The surface that the antibody covered on its target, a HicB-like antitoxin domain-containing protein, combined an acidic patch, a proline-bearing loop, an exposed strand and an alanine-rich helix face. Every structure and effect described here was computed rather than measured.

Target sequence: MPHYLIEIFWSDEDDGYIATVPDLPGCSAWGKTQTEAAREIEPAMTAWIDACRKSGDPIPNPSTQARQAA

Starting antibody Fv: VH: EVQLVESGGGLVQPGGSLRLSCAASGFDFRHREMNWVRQAPGKGLEWVSYISGTGSTIYYADSVKGRFTISRDNAKNSLYLQMNSLRAEDTAVYYCARERLGLGKAFVGHRFHYWGQGTLVTVSS VL: DIVMTQSPLSLPVTPGEPASISCRSSQSLVEILGNSYLDWYLQKPGQSPQLLIYLASNRASGVPDRFSGSGSGTDFTLKISRVEAEDVGVYYCMQSSRRSTFGQGTRLEIK

Folding the sequences together gives this model.
């Protein structure tokens, strides 16, 4: 499993914490606590990668650093 | 209340350029993946482009790759689509769409839950 | 890309009767947790599309229970148990993986 950036934020709309993986479009998880969202994103990333392998698409490289202001 | 309002559509000649905007309100824009979806008159829906909340990941449909550029300005709650080298087949209503998250504990996939009203682009001599 | 094929493309229905729309994908849409990445949208005349069903069988918020989705893998069905006048429009299936693709649409009309 590559080392992807994971973001966790509160969502009023979903009444809980959302974990997303910016380098893996459509990969997300929900938890009532930050710890639960962080736990749930692991199987989501695994499922995303598995679907990518089934379609024959290249697995994205993680973004290693945010682009810095010049 | 989630709102998405597209603008910037119009009549343009083949080979021309046009920039579409989508103004977002009622949610924390910077955390939400955004998409452009288009619909040619009398035809079905076609996904055009995707951008992640940070802007770090971008995908295009093959039909527009190299000609269209998706971008976002999270400080302005705005999504953009720069369309260059326009062709007649690009004539369509263009929708911006926001995904909904949190419908399951672990989820993979895209669900376009919120749509704007669309803006018409006509490419014609 | 994954090709989504709908049938029928035109569906005239008498109000109060059931309707059924089929959608077939060129590849399996099932993922290792057992979900199928298949959504259904309705576009009513003059309106933007709206999500009806996600992950093959889950109704989106506010969608009446006369709408149901079923299927797994490559073959999916949207059913309307009793069609109402407000159900007219074009129904699209969409595979919801990395690069979303839509079916051609099924136009439901009252006859």
């Amino acid at each position: 499993m590559p080392h992807y950036l994971i973001e966790i934020f509160w969502s009023d709309e979903d009444d809980g914490y959302i974990a997303t993986v910016p380098d893996l479009p459509g990969c997300s998880a929900w938890g009532k606590t930050q710890t639960e969202a962080a736990r749930e994103i692991e199987p989501a990333m695994t499922a995303w990668i598995d679907a990518c392998r089934k379609s024959g698409d290249p697995i994205p490289n993680p973004s290693t650093q945010a682009r810095q202001a010049a | 209340e989630v709102q998405l309002v597209e603008s910037g559509g119009g009549l343009v000649q083949p080979g021309g350029s046009l920039r579409l905007s989508c103004a977002a309100s009622g949610f924390d824009f910077r955390h939400r993946e955004m998409n452009w979806v288009r619909q040619a008159p009398g035809k079905g829906l076609e996904w055009v482009s995707y951008i992640s909340g940070t802007g770090s990941t971008i995908y295009y449909a093959d039909s527009v790759k190299g000609r269209f550029t998706i971008s976002r300005d999270n400080a302005k709650n705005s999504l953009y689509l720069q369309m260059n080298s326009l062709r007649a087949e690009d004539t369509a209503v263009y929708y911006c769409a926001r995904e909904r998250l949190g419908l399951g504990k672990a989820f993979v996939g895209h669900r376009f839950h919120y749509w704007g009203q669309g803006t018409l682009v006509t490419v014609s001599s | 890309d994954i090709v989504m094929t709908q049938s029928p493309l035109s569906l005239p229905v008498t109000p109060g009767e059931p309707a059924s729309i089929s959608c077939r994908s060129s590849q399996s849409l099932v993922e290792i947790l057992g979900n199928s990445y298949l959504d259904w949208y309705l576009q009513k005349p003059g309106q933007s599309p709206q999500l009806l069903i996600y992950l093959a069988s889950n109704r989106a918020s506010g969608v009446p229970d006369r709408f149901s989705g079923s299927g797994s893998g490559t073959d999916f069905t949207l059913k309307i148990s009793r069609v109402e006048a407000e159900d007219v429009g074009v129904y699209y299936c969409m595979q919801s993986s990395r690069r979303s693709t839509f079916g051609q649409g099924t136009r439901l009309e009252i006859k």

Residues were numbered sequentially along each chain. At the start, heavy-chain CDR-H3 paired its backbone with the target's Gly26, Ser28 and Trp30, while CDR-H2 covered Pro22 and Pro25. Each round mutated the best design so far, called the reference, and only mutations that improved on it were carried forward.

In round 1, heavy-chain p.Thr57Ile/p.Arg100Ala was predicted to leave the antibody far less able to bind. In CDR-H2, Thr57 had hydrogen-bonded to the target's Asp23 and Pro22 backbone, whereas isoleucine only leaned against Asp23 and Pro25. In CDR-H3, alanine gave up the salt bridges from Arg100 to the target's Glu13 and Asp14.

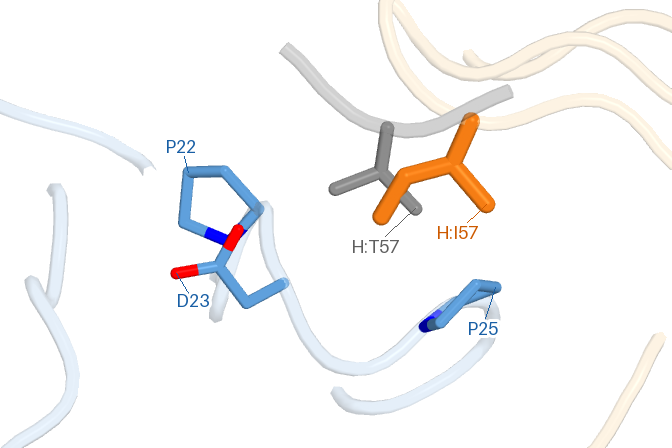
Heavy-chain p.Thr57Ile near Pro22, Asp23 and Pro25, with the old side chain gray, the new one orange and target residues blue. In every panel, a dashed line is a polar contact in that particular model; the text counts only contacts that most of the models share.

Round 2 tested heavy-chain p.Thr57Ile alone, and its computed affinity came out behind the reference. Removing the hydroxyl again removed both hydrogen bonds, a likely cost beside an aspartate. The milder decline suggested that losing Arg100 had added to the damage in round 1.

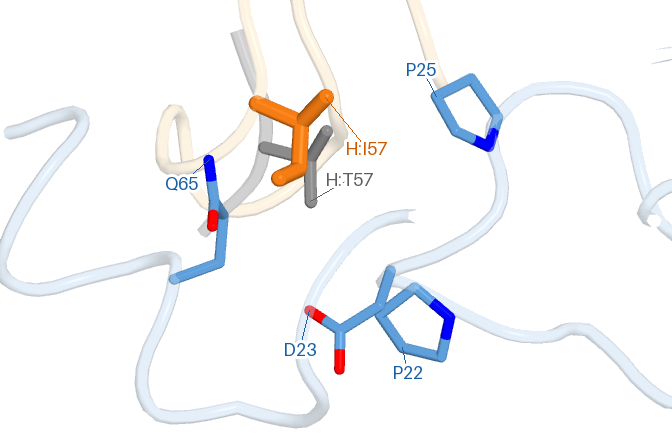
Heavy-chain p.Thr57Ile beside the target's Pro22, Asp23, Pro25 and Gln65.

With heavy-chain p.Arg98Tyr/light-chain p.Ile32Pro in round 3, the modelled interaction lost much of its strength. At the base of CDR-H3, a salt bridge to the target's Glu13 became an uncharged hydrogen bond. In CDR-L1, proline still met Ala47 and Asp50 on the target helix but no longer Thr46. Either change could have been responsible.

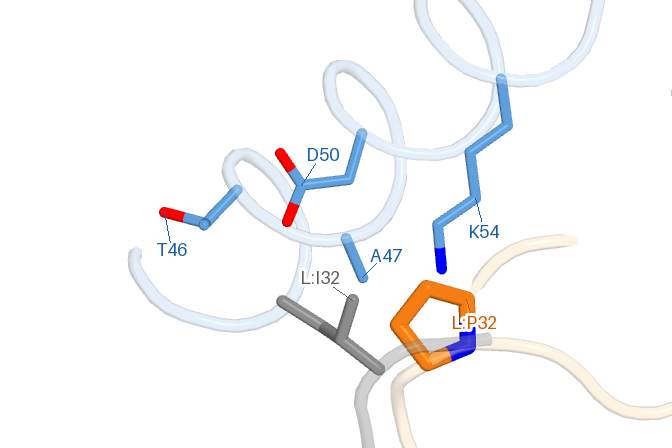
Light-chain p.Ile32Pro with the target's Thr46, Ala47, Asp50 and Lys54.

After heavy-chain p.Arg100Pro in round 4, predicted affinity stood far below that of the reference. Proline made no lasting contact where arginine had paired with the target's Glu13 and Asp14. As with alanine, the acidic patch lost a positive partner, and proline may also have constrained the loop.

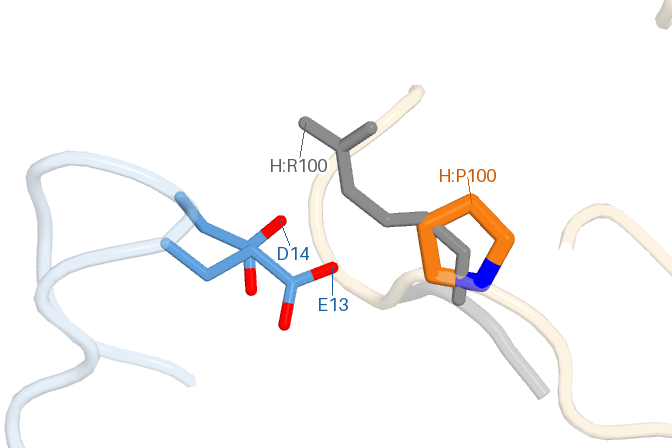
Heavy-chain p.Arg100Pro near the target's Glu13 and Asp14.

Round 5 introduced heavy-chain p.Lys105Trp, which seemed in the model to bind less strongly than the reference. This CDR-H3 lysine had rested against the target's Glu40 and paired backbones with Trp30. Tryptophan did neither and merely grazed Ala44, so its bulk may have displaced the loop.

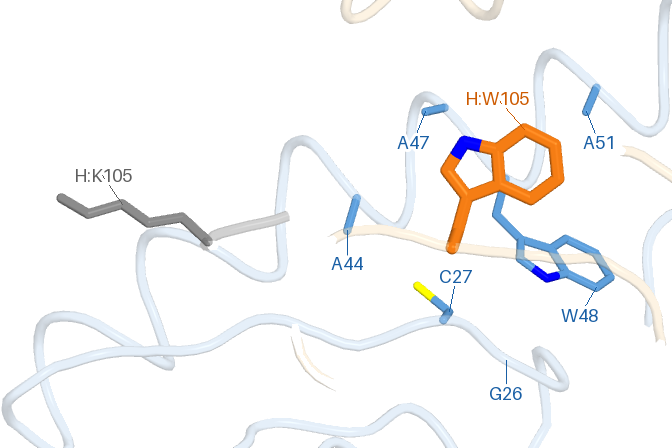
Heavy-chain p.Lys105Trp, with the old binder overlaid on the new pose, near the target's Gly26, Cys27, Ala44, Ala47, Trp48 and Ala51.

In round 6, heavy-chain p.Val108Ile was predicted to leave the antibody better able to bind, and it became the reference. Valine in CDR-H3 had nestled against the target's Ala44, Ala47 and Trp48, and isoleucine kept the latter two. Its extra carbon may have filled this hydrophobic spot more snugly, although the contacts alone did not explain the gain.

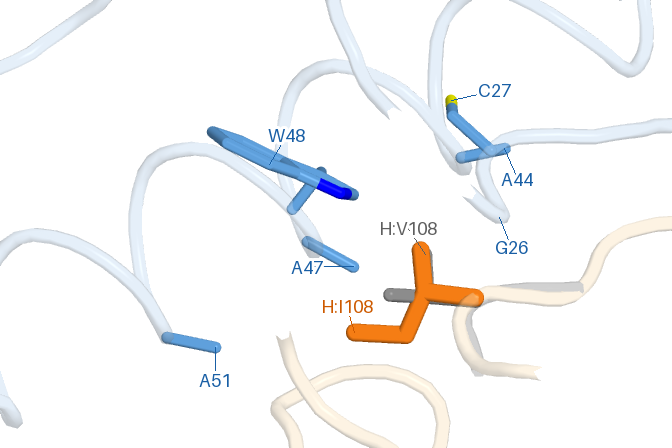
Heavy-chain p.Val108Ile among the target's Gly26, Cys27, Ala44, Ala47, Trp48 and Ala51.

The computed affinity of heavy-chain p.Ile108Val/light-chain p.Glu31Lys, in round 7, came out about even with the reference. The restored valine only brushed the target's Gly26 and Cys27, and the CDR-L1 lysine lost glutamate's faint touch on Ala47. Why the return to valine cost nothing here was unclear, as the mutations came together.

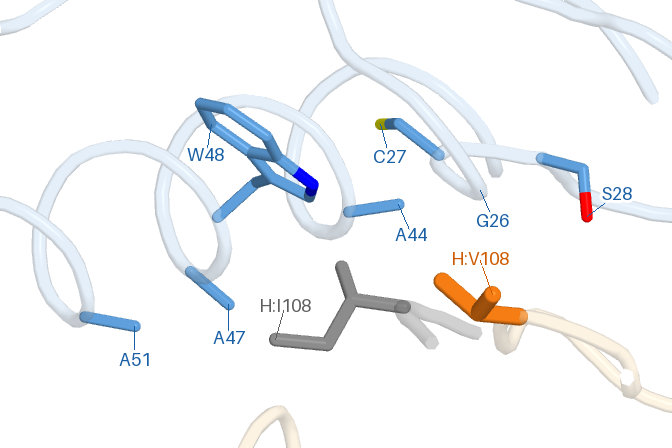
Heavy-chain p.Ile108Val with the target's Gly26, Cys27, Ser28, Ala44, Ala47, Trp48 and Ala51.

With heavy-chain p.Arg32Tyr/p.Phe107Ser in round 8, the modelled interaction gained strength, and both mutations entered the reference. In CDR-H1, tyrosine gave up arginine's hydrogen bond to the target's Ser11 but stayed against Phe9, a plausible aromatic match. Serine preserved phenylalanine's backbone pairing with the target's Ser28. Elsewhere, heavy-chain Leu101 reached Thr20 and Gly102 bonded to Ser28, while Thr57 released Asp23. Neither mutation could be credited alone.

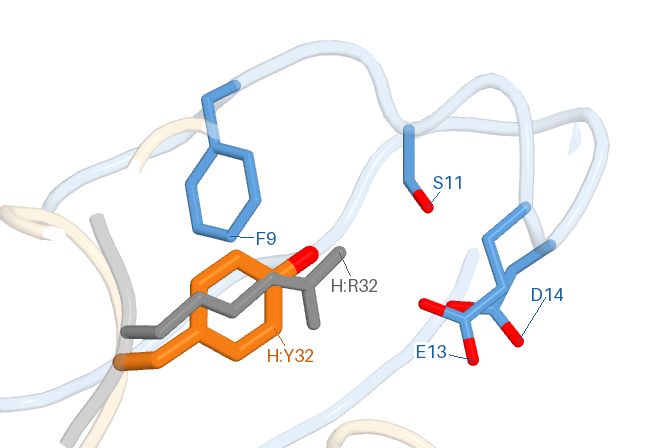
Heavy-chain p.Arg32Tyr beside the target's Phe9, Ser11, Glu13 and Asp14.

After heavy-chain p.Glu99Val in round 9, predicted affinity stood below that of the reference. Neither residue made steady contact with the target, so direct contacts offered no explanation. Glutamate may have supported the shape of CDR-H3 from within.

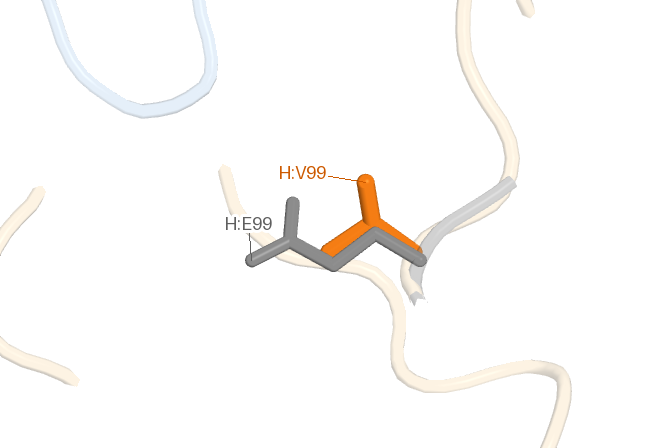
Heavy-chain p.Glu99Val, with no target residue close enough to be drawn.

Round 10 revisited heavy-chain p.Thr57Ile, which seemed in the model to bind about as strongly as the reference. Isoleucine again lay against the target's Asp23 and Pro25 and gave up the bond to the Pro22 backbone. This time threonine had no Asp23 bond to lose, which may explain the difference from round 2.

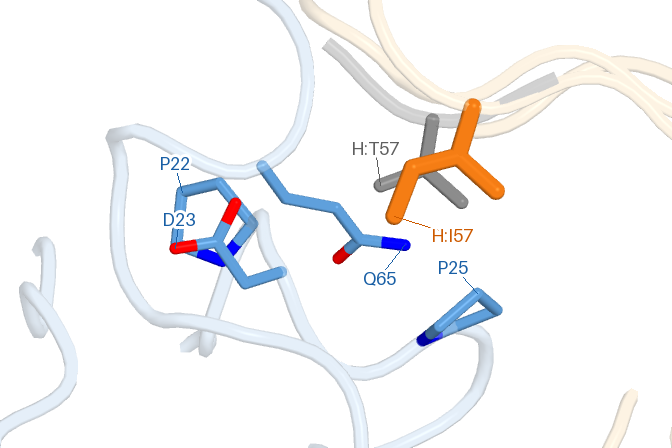
Heavy-chain p.Thr57Ile near the target's Pro22, Asp23, Pro25 and Gln65.

In round 11, heavy-chain p.Ala106Leu was predicted to leave the antibody less able to bind. Alanine in CDR-H3 had sat against the target's Glu40, whereas leucine reached Ala29, Pro43 and Ala44. Light-chain Leu33 meanwhile lost hold of Pro43, suggesting that the larger side chain crowded a neighbor.

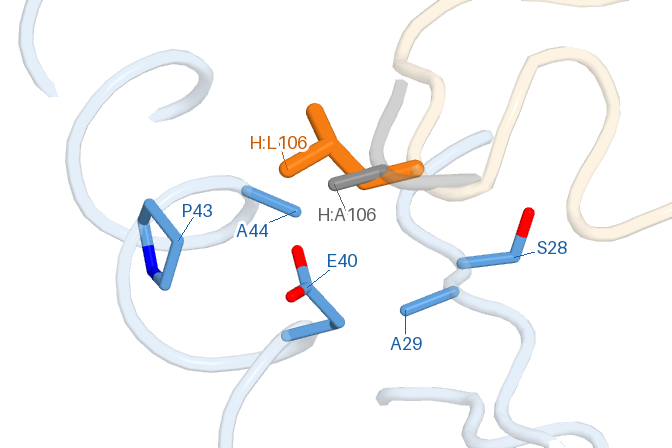
Heavy-chain p.Ala106Leu among the target's Ser28, Ala29, Glu40, Pro43 and Ala44.

The computed affinity of heavy-chain p.Lys105Tyr, in round 12, came out roughly even with the reference. Tyrosine lost lysine's contact with the target's Glu40 and a salt bridge it had by now formed with Glu36. Unlike tryptophan, it kept the backbone pairing with Trp30, which apparently mattered more than the charge.

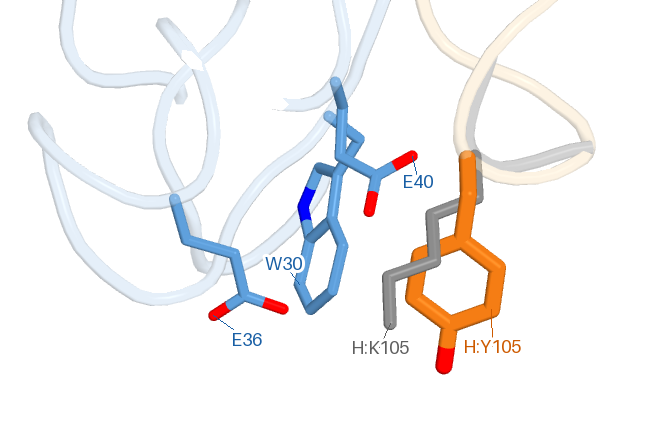
Heavy-chain p.Lys105Tyr with the target's Trp30, Glu36 and Glu40.

With heavy-chain p.Tyr50His in round 13, the modelled interaction kept about the strength of the reference. Both rings lay against the target's Pro25, so a smaller aromatic seemed sufficient at this CDR-H2 position.

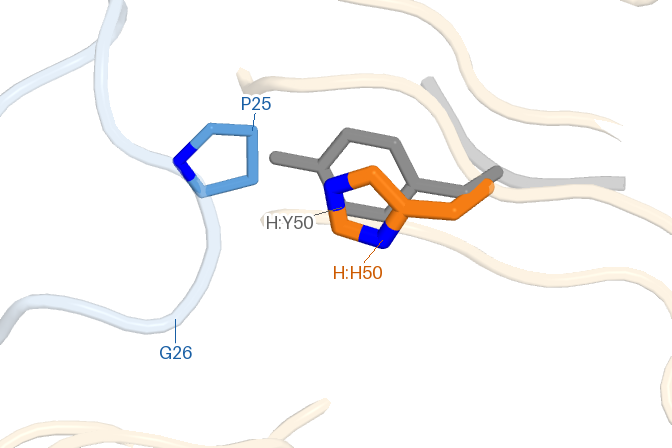
Heavy-chain p.Tyr50His beside the target's Pro25 and Gly26.

After heavy-chain p.Gly109Thr/light-chain p.Ile32Leu in round 14, predicted affinity stood far below that of the reference. Threonine retained the CDR-H3 backbone bond to the target's Gly26, and leucine still covered Thr46, Ala47 and Asp50, so these contacts did not account for the drop. Replacing a flexible glycine may have strained the loop, but leucine could not be ruled out.

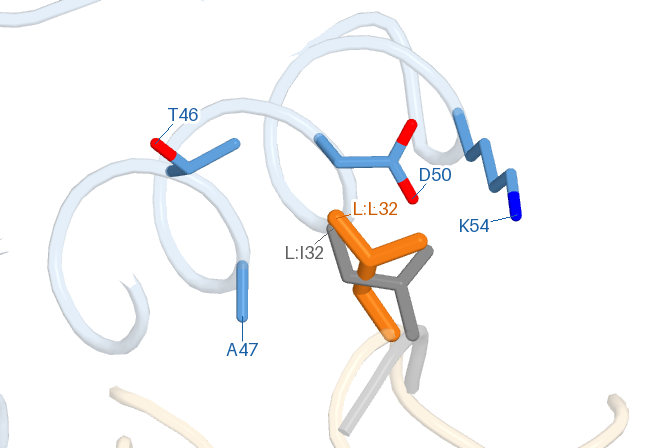
Light-chain p.Ile32Leu against the target's Thr46, Ala47, Asp50 and Lys54.

Round 15 introduced heavy-chain p.Ser56Asn, which seemed in the model to bind much as the reference did. Serine had skimmed the target's Pro22, Asp23 and Ser63, and asparagine skimmed Ser63 and Thr64. This edge of CDR-H2 probably contributed little with either polar residue.

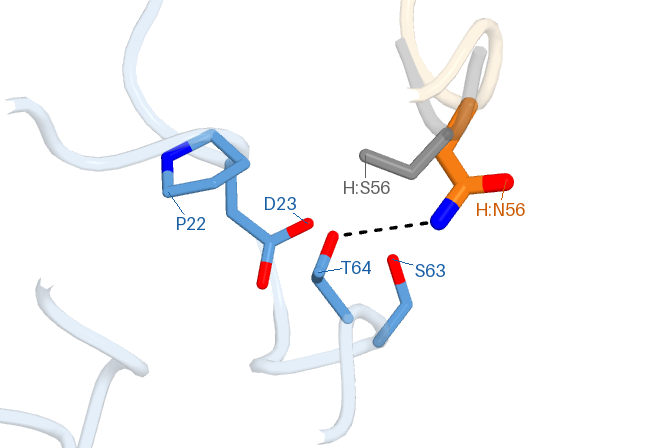
Heavy-chain p.Ser56Asn near the target's Pro22, Asp23, Ser63 and Thr64.

In round 16, heavy-chain p.Tyr32Ser was predicted to leave the antibody less able to bind. Serine lost tyrosine's contact with the target's Phe9, and heavy-chain Leu101 slipped off Thr20. The position appeared to need a side chain large enough to reach the phenyl ring.

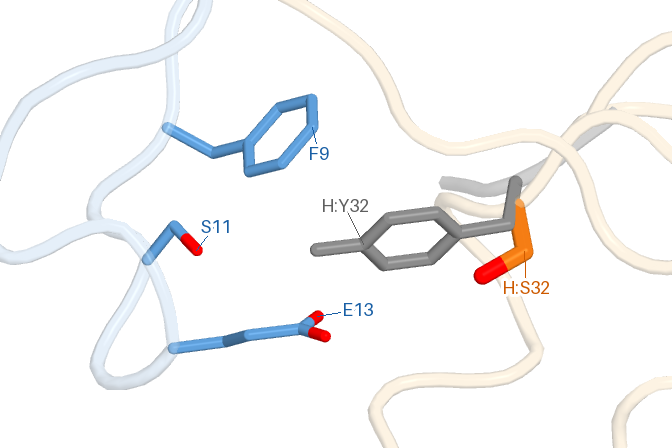
Heavy-chain p.Tyr32Ser with the target's Phe9, Ser11 and Glu13.

The computed affinity of heavy-chain p.Arg100Asp/p.Lys105Leu, in round 17, came out behind the reference. Aspartate replaced the salt bridges to the target's acidic patch with a like charge beside Glu13. Leucine kept lysine's contacts with Trp30 and Glu40 but lost the Glu36 bridge. Since tyrosine had shed that bridge without penalty, the charge reversal was the likelier cause.

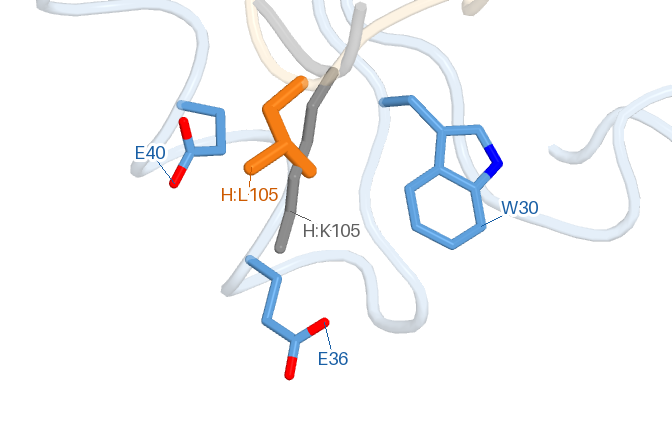
Heavy-chain p.Lys105Leu beside the target's Trp30, Glu36 and Glu40.

The best design was therefore the reference from round 8, carrying heavy-chain p.Arg32Tyr/p.Phe107Ser/p.Val108Ile. It was predicted to bind far better than the starting antibody, with a confidently modelled interface.

Final sequence: VH: EVQLVESGGGLVQPGGSLRLSCAASGFDFRHYEMNWVRQAPGKGLEWVSYISGTGSTIYYADSVKGRFTISRDNAKNSLYLQMNSLRAEDTAVYYCARERLGLGKASIGHRFHYWGQGTLVTVSS VL: DIVMTQSPLSLPVTPGEPASISCRSSQSLVEILGNSYLDWYLQKPGQSPQLLIYLASNRASGVPDRFSGSGSGTDFTLKISRVEAEDVGVYYCMQSSRRSTFGQGTRLEIK

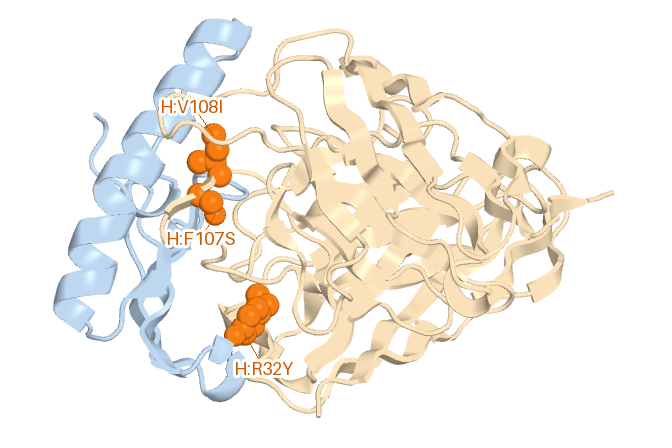
The whole final complex, with the target pale blue, the antibody pale orange and side chains that differ from the start as orange spheres.

Overall, the predictions favored a CDR-H3 whose backbone at heavy-chain positions 105, 107 and 109 paired with the target's Trp30, Ser28 and Gly26. They favored positive charge facing Glu13 and Asp14, supplied by heavy-chain Arg100 and probably helped by Arg98. On the nonpolar surfaces, they preferred heavy-chain Tyr32 against Phe9, a branched hydrophobe such as heavy-chain Ile108 against Ala47 and Trp48, and a ring at heavy-chain position 50 over Pro25.

The predictions argued against removing heavy-chain Arg100, shrinking Tyr32 to serine, or placing valine at 99, tryptophan at 105 or leucine at 106. Heavy-chain Thr57 was worth keeping while it bonded to the target's Asp23. Heavy-chain Gly109 and light-chain Ile32 also looked safest unchanged, although each was mutated only alongside another residue.